# A nanobody against a DHHA1 domain, one substitution step at a time

The most distinctive residue of this site is a histidine that directly follows a run of glycines in the target, a DHHA1 domain-containing protein from the Patescibacteria group. The binder is a nanobody. Its poses and the outcomes reported for it all come from a structure prediction model, and none has been tested at the bench. Residues are numbered straight along each chain, not by an antibody scheme.

Target sequence: MIGWPDFQYTYIERKFAEDDKYTDSEISEGNHLYMSNYLRMIEGHTWGFVITPKNNGECGISGRSLPKSVSIRDLMERMKIGGGHDRAAGGTFKNEKDVKNCINEVIEWTKNNKPIIL

Starting binder sequence: QVQLQESGGGLVQPGGSLRLSCAASGRTFSDYEMGWFRQAPGKGREFVASIWPDGDVTDYTDSVKGRFTISRDNAKNTMYLQMNNLKPEDTATYYCARIPLNFFSDGGFYADHWGQGTQVTVSS

The histidine is the target's H85. In the starting model, the binder's E33, F47 and D59 all reach it. Acidic binder residues also meet target arginines: E33 pairs with R64, and D54 and D56 pair with R40. CDR3 supplies most of the remaining contact. Each step below is compared with the reference, meaning the best design so far.

1. The first step is D59→N/L101→W/D106→H. In CDR2, D59 hydrogen-bonds to the target's H85 and to the backbone of D86, whose like charge is close by. In CDR3, L101 packs against the target's N31, H32, M35 and V50, while D106 only grazes K94. According to the prediction, the D59→N/L101→W/D106→H variant binds the target worse than the reference, which stays. The model finds no reliable placement for the new side chains. Tryptophan may be too bulky for leucine's place, but the three changes cannot be separated.

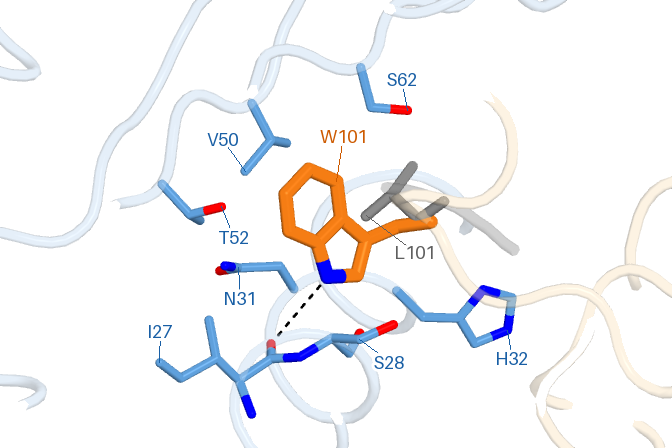
L101→W, with the old side chain in gray, the new one in orange and the target's I27, S28, N31, H32, V50, T52 and S62 in blue. Dashes in these pictures mark polar contacts in a single prediction; the discussion ignores those that don't recur across predictions.

2. Next comes V57→T/L101→Y. V57, in CDR2, packs on the target's P67 and R87; L101 sits as before, its backbone hydrogen-bonded to the target's S62. It would seem that V57→T/L101→Y leaves predicted affinity for the target lower, and the reference is kept. Again the pose is too uncertain to read contacts from. Threonine is more polar than valine, which may suit the packing at P67 less well.

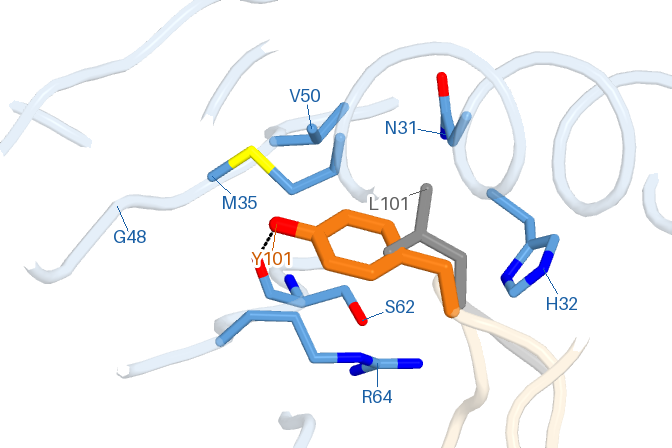
L101→Y beside the target's N31, H32, M35, G48, V50, S62 and R64.

3. This step is D31→N/L101→Y. D31, in CDR1, packs on the target's L33, and L101 is the same CDR3 leucine. The D31→N/L101→Y variant of the binder keeps its predicted affinity, so the reference does not change. N31 still touches the target's L33 and adds a backbone hydrogen bond to H32. Y101 retains leucine's contacts and adds R64, plus a backbone bond to S28. D31 had no charged partner, which may be why losing its charge costs little.

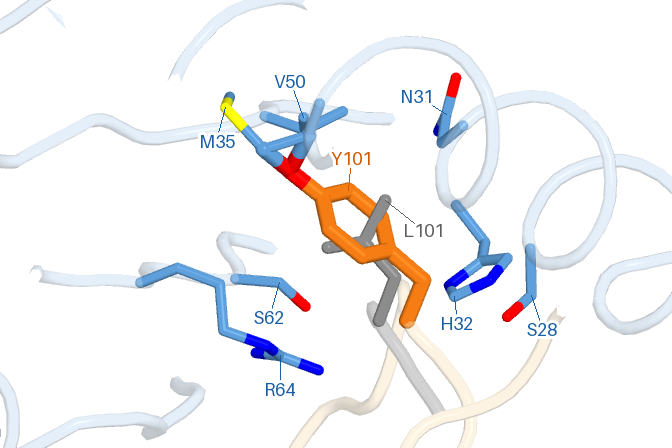
L101→Y beside the target's S28, N31, H32, M35, V50, S62 and R64.

4. Here the step is V57→Y/L101→W/N102→H. V57 covers the target's P67 and R87, L101 fills its usual place, and N102, next along CDR3, packs on S28. Predicted binding to the target after V57→Y/L101→W/N102→H: reduced, tentatively. The reference stands. No dependable new contacts emerge. All three replacements are larger than the originals, so crowding is a plausible cause, though not an assigned one.

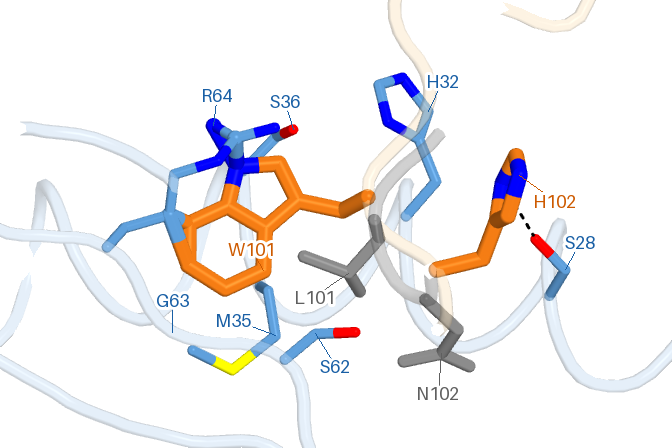
L101→W and N102→H beside the target's S28, H32, M35, S36, S62, G63 and R64.

5. The step is Y32→R/L101→I. Y32, in CDR1, packs on the target's H32, and L101 lies nearby against N31, H32, M35 and V50. The effect of Y32→R/L101→I on binding is predicted to be detrimental, and the reference carries on. The model does not settle on a trustworthy pose. Arginine gives up tyrosine's aromatic ring, which may matter more than the mild change from leucine to isoleucine.

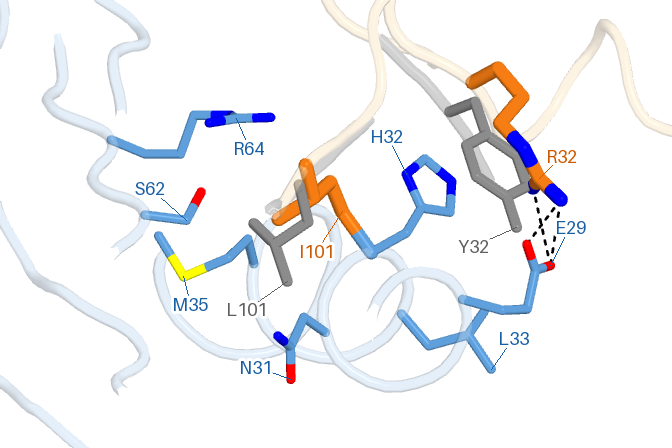
Y32→R and L101→I beside the target's E29, N31, H32, L33, M35, S62 and R64.

6. Now E33→N/F104→L. E33, in CDR1, forms a salt bridge with the target's R64 and a hydrogen bond to H85. F104, in CDR3, packs on K54 and G60. Our model suggests that E33→N/F104→L hinders recognition of the target; the reference remains. The new side chains cannot be placed with confidence. Asparagine carries no charge, so it cannot replace the salt bridge to R64, a likely part of the loss.

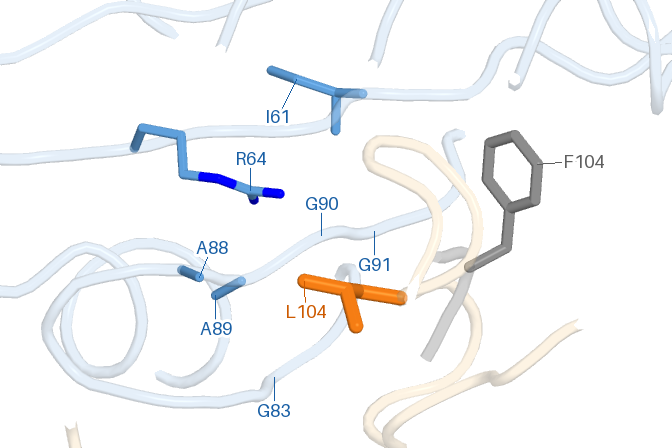
F104→L beside the target's I61, R64, G83, A88, A89, G90 and G91.

7. This step is Y32→R/W52→D/D54→G. Y32 packs on the target's H32. In CDR2, W52 spreads over R64, S65, L66 and R87, and D54 forms a salt bridge with R40. According to the prediction, the Y32→R/W52→D/D54→G variant binds the target worse than the reference, which is retained. The resulting pose is unreliable. Two aromatic rings and one charge pair are given up together, and the result does not say which matters most.

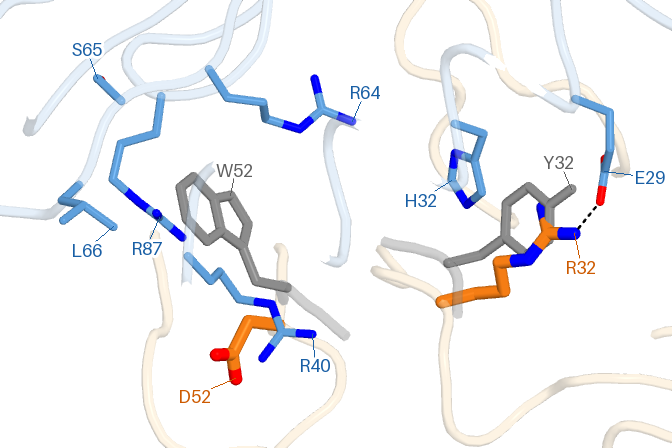
Y32→R and W52→D beside the target's E29, H32, R40, R64, S65, L66 and R87.

8. Two CDR3 residues change in F104→G/Y110→D. F104 packs on the target's K54 and G60, and Y110 on G83 and G84. It would seem that F104→G/Y110→D leaves predicted affinity for the target much higher, and this design becomes the reference. G104 now pairs backbone to backbone with the target's G83, while D110 has no steady contact. W52 loses R64 and S65 but gains L39; N102 hydrogen-bonds to S28. Removing the bulk at 104 may let the two backbones meet, though the pair was tested only together.

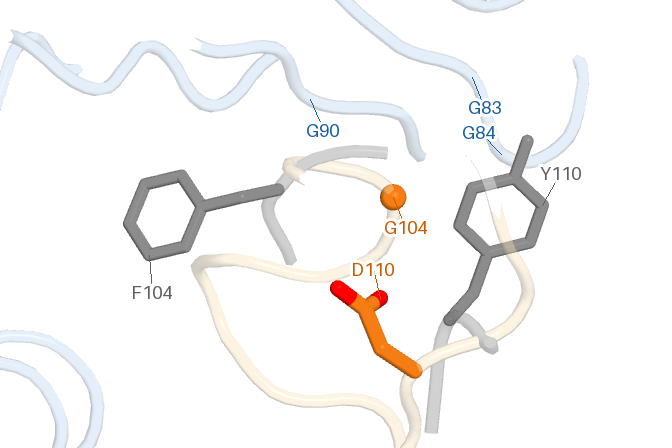
F104→G and Y110→D beside the target's G83, G84 and G90, with the old binder laid onto the new pose.

9. From that reference, the step is S50→H/L101→Y/F103→W. S50, in CDR2, barely meets the target's H85. L101 packs on S28, N31, V50 and S62. F103 packs on G84, H85 and A88 and pairs its backbone with G90. The S50→H/L101→Y/F103→W variant of the binder gains predicted affinity and is carried forward. The pose shifts: Y101 reaches the target's I12, L33, Y34 and V50, W103 keeps H85 and A88, and E33 hydrogen-bonds to S36. Larger aromatic surfaces in CDR3 may help, but no single change can be credited.

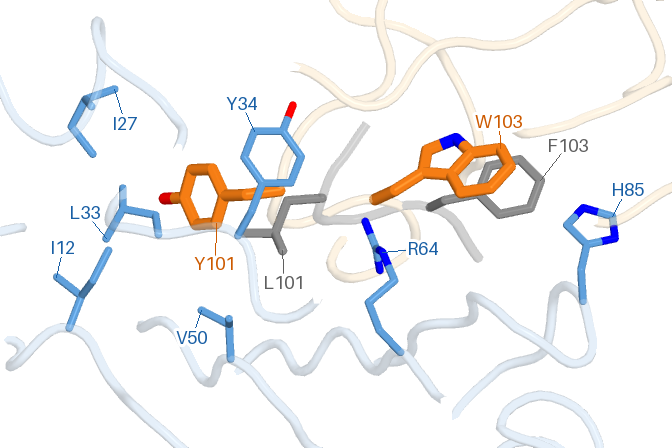
L101→Y and F103→W beside the target's I12, I27, L33, Y34, V50, R64 and H85.

10. The step is V57→M/F109→Y. V57 packs on the target's P67 and R87; F109, in CDR3, packs on G83, G84 and A89. Predicted binding to the target after V57→M/F109→Y: strongly reduced, tentatively. The reference stays. M57 swaps R87 for L66, and Y109 hydrogen-bonds to the backbone of G84 but loses G83 and A89. Tyrosine's added polarity may suit this small, glycine-rich surface poorly, yet the contacts do not fully explain so large a drop.

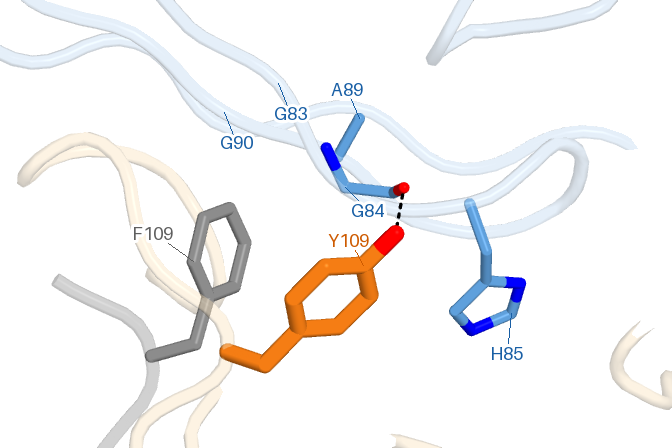
F109→Y beside the target's G83, G84, H85, A89 and G90.

11. Next is W52→N/I99→L/S105→V. W52 covers the target's S36, L39, R64, S65 and L66. In CDR3, I99 makes a backbone hydrogen bond to Y34, and S105 packs on G60 and I61 with a backbone bond to T92. The effect of W52→N/I99→L/S105→V on binding is predicted to be strongly detrimental; the reference is unchanged. The pose moves, N52 and L99 lose steady contact, and V105 touches only S62. Small, polar asparagine cannot cover what tryptophan covered, a probable contributor.

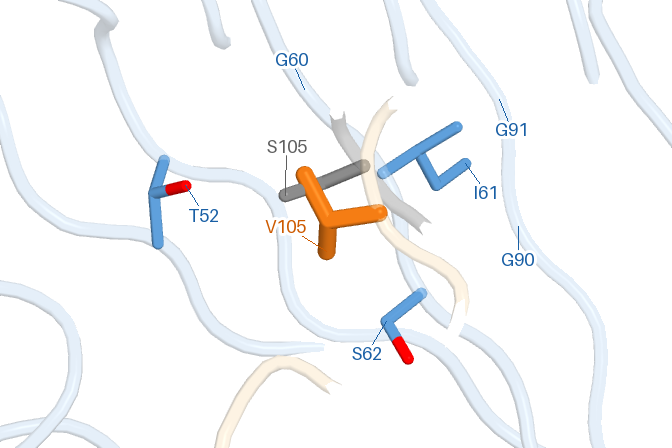
S105→V beside the target's T52, G60, I61, S62, G90 and G91.

12. This step is E33→L/I99→W. E33 forms a salt bridge with the target's R64, hydrogen-bonds to S36 and packs on Y34, which also receives I99's backbone bond. Our model suggests that E33→L/I99→W severely hinders recognition of the target, so the reference holds. No credible arrangement of the new residues results. Leucine offers R64 no charge, which probably hurts, although the tryptophan may share the blame.

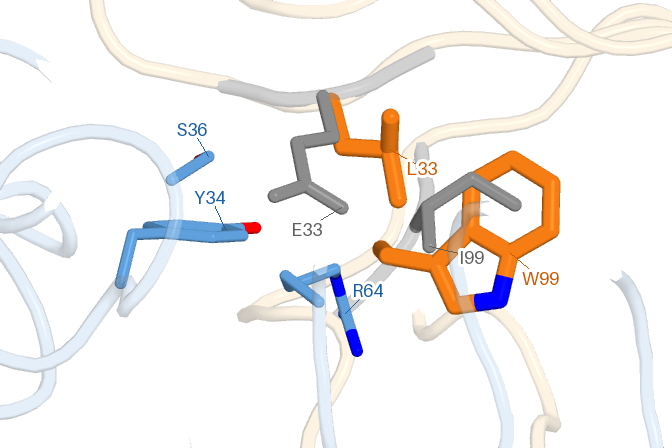
E33→L and I99→W, laid onto the earlier design's pose, beside the target's Y34, S36 and R64.

13. The step is D56→N/N102→D. D56, in CDR2, forms a salt bridge with the target's R40, while N102 just brushes S62. According to the prediction, the D56→N/N102→D variant binds the target worse than the reference, which is kept. N56 makes no steady contact and D102 still only brushes S62. Y32 and E33 also lose Y34. The neutral asparagine cannot hold R40 by charge, the likeliest reason.

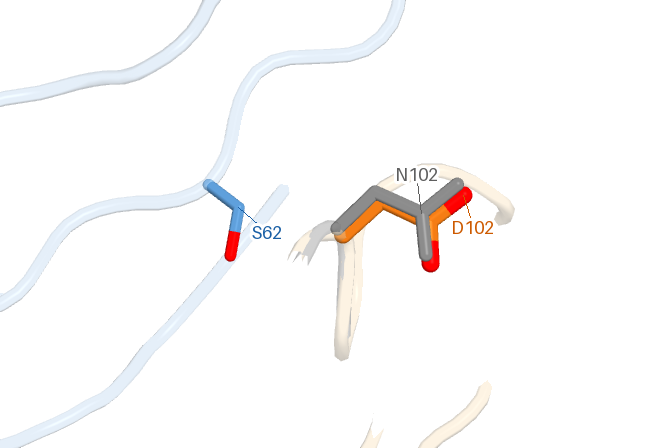
N102→D beside the target's S62.

14. Now D31→G/D54→P/W103→Y. D31 packs on the target's N31, D54 lies at the margin near R40, and W103 packs on H85 and A88 with a backbone bond to S62. It would seem that D31→G/D54→P/W103→Y leaves predicted affinity for the target where it was, and the reference is not replaced. Y103 reproduces the tryptophan's contacts, and P53 gains a backbone bond to R40. One aromatic residue apparently stands in for another here.

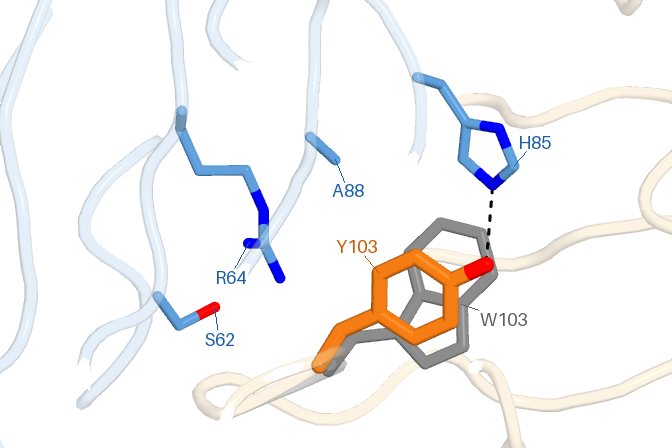
W103→Y beside the target's S62, R64, H85 and A88.

15. The step is D59→N/Y101→L/D106→S. D59 hydrogen-bonds to the backbones of the target's D86 and R87, Y101 packs on I12, L33, Y34 and V50, and D106 skims K54 and T92. The D59→N/Y101→L/D106→S variant of the binder loses predicted affinity; the reference continues. N59 keeps the bond to R87 but not D86, and L101 retains only L33 and Y34. Leucine's smaller surface may account for part of this.

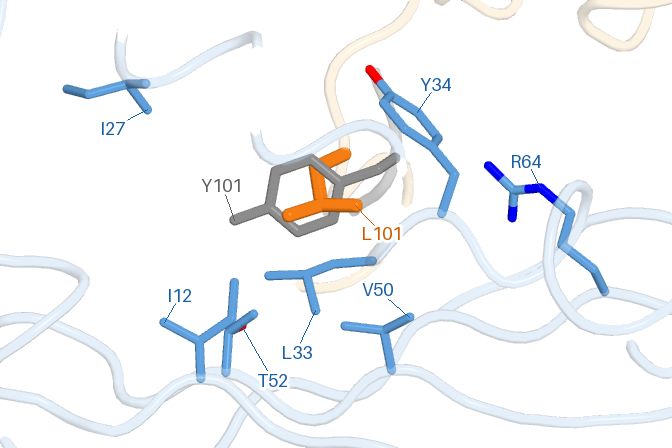
Y101→L beside the target's I12, I27, L33, Y34, V50, T52 and R64.

16. Here the step is T58→N/W103→L. T58, in CDR2, scarcely meets the target's R87, and W103 packs on H85 and A88. Predicted binding to the target after T58→N/W103→L: strongly reduced, tentatively. The reference stays in place. The pose shifts; N58 now packs on R87, but L103 loses H85, and E33 loses its packing on Y34 and R64. Leucine lacks an aromatic face to offer H85, a reasonable suspect.

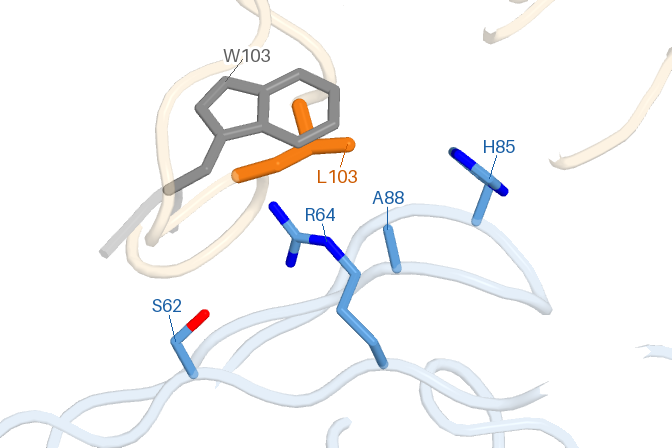
W103→L beside the target's S62, R64, H85 and A88.

17. This step is D31→N/Y101→F. D31 packs on the target's N31, and Y101 on I12, L33, Y34 and V50. The effect of D31→N/Y101→F on binding is predicted to be strongly detrimental, and the reference survives. In a shifted pose, N31 hydrogen-bonds to E29, and F101 gains S28, H32 and M35 but gives up I12, L33 and Y34. Phenylalanine lacks tyrosine's hydroxyl, but the contacts, many of them new, do not explain the size of the loss.

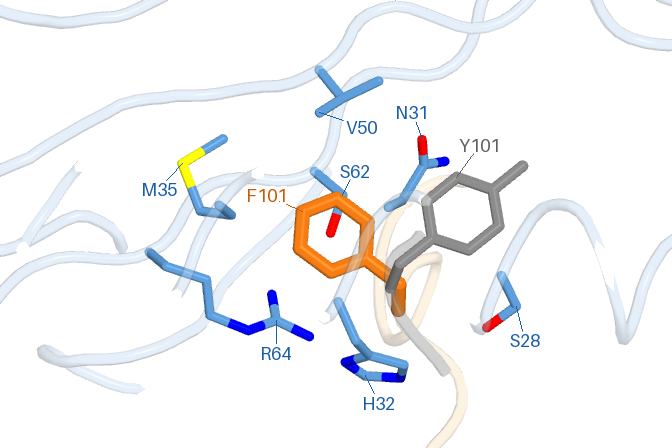
Y101→F beside the target's S28, N31, H32, M35, V50, S62 and R64.

18. The step is T58→D/G104→N. T58 barely meets the target's R87, while G104 pairs backbone to backbone with G91. Our model suggests that T58→D/G104→N severely hinders recognition of the target, and the reference is retained. Neither new residue can be placed reliably. Any side chain at 104 takes up space that glycine leaves free, which may disturb the backbone pairing; the part played by D58 is unknown.

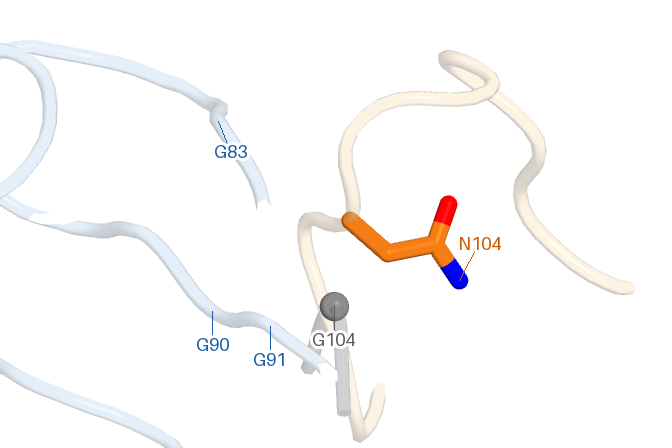
G104→N beside the target's G83, G90 and G91.

The best design overall is therefore the one from step 9. It carries S50→H, L101→Y, F103→W, F104→G and Y110→D, and is predicted to bind far better than the start, with moderate confidence in its interface.

Final binder sequence: QVQLQESGGGLVQPGGSLRLSCAASGRTFSDYEMGWFRQAPGKGREFVAHIWPDGDVTDYTDSVKGRFTISRDNAKNTMYLQMNNLKPEDTATYYCARIPYNWGSDGGFDADHWGQGTQVTVSS

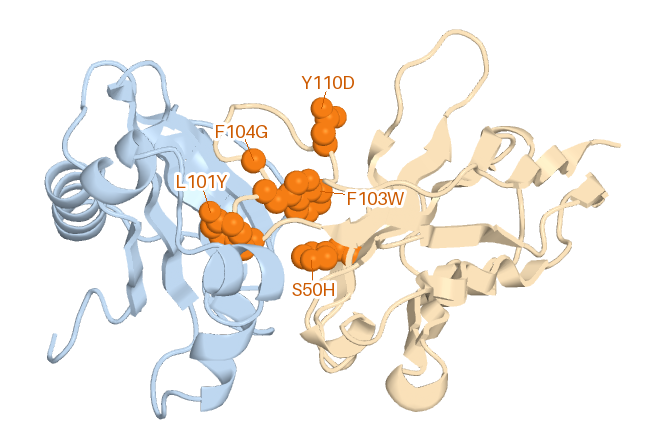
The whole final complex, with the target in pale blue, the binder in pale orange and the side chains that differ from the start as orange spheres.

What does this target want from a binder? The predictions favor acidic side chains facing its arginines: E33 toward R64 and D56 toward R40. Every loss of those charges came with weaker predicted binding, though always alongside another change. D54 looks less critical, since proline was tolerated there in the final background.

They also favor broad aromatic cover. W52 lies across S36, L39 and the R64 to L66 stretch, and both small polar replacements fared worse. Position 103 seems to want an aromatic residue against H85 and A88, with tryptophan and tyrosine about equal. At 101, tyrosine does best in the final background, reaching I12, L33, Y34 and V50, but its value depends on the surrounding sequence.

Near the target's glycines, position 104 appears to favor glycine itself, which leaves room for backbone pairing, and F109 is best left alone. V57 should probably stay a compact hydrophobic residue: threonine, tyrosine and methionine all appeared in weaker variants. The things to avoid are neutral residues opposite R64 and R40, bulk at 104, and the loss of aromatic surface at 52 or 103. Because the substitutions were made in groups, testing them singly would be the natural way to firm up these lessons.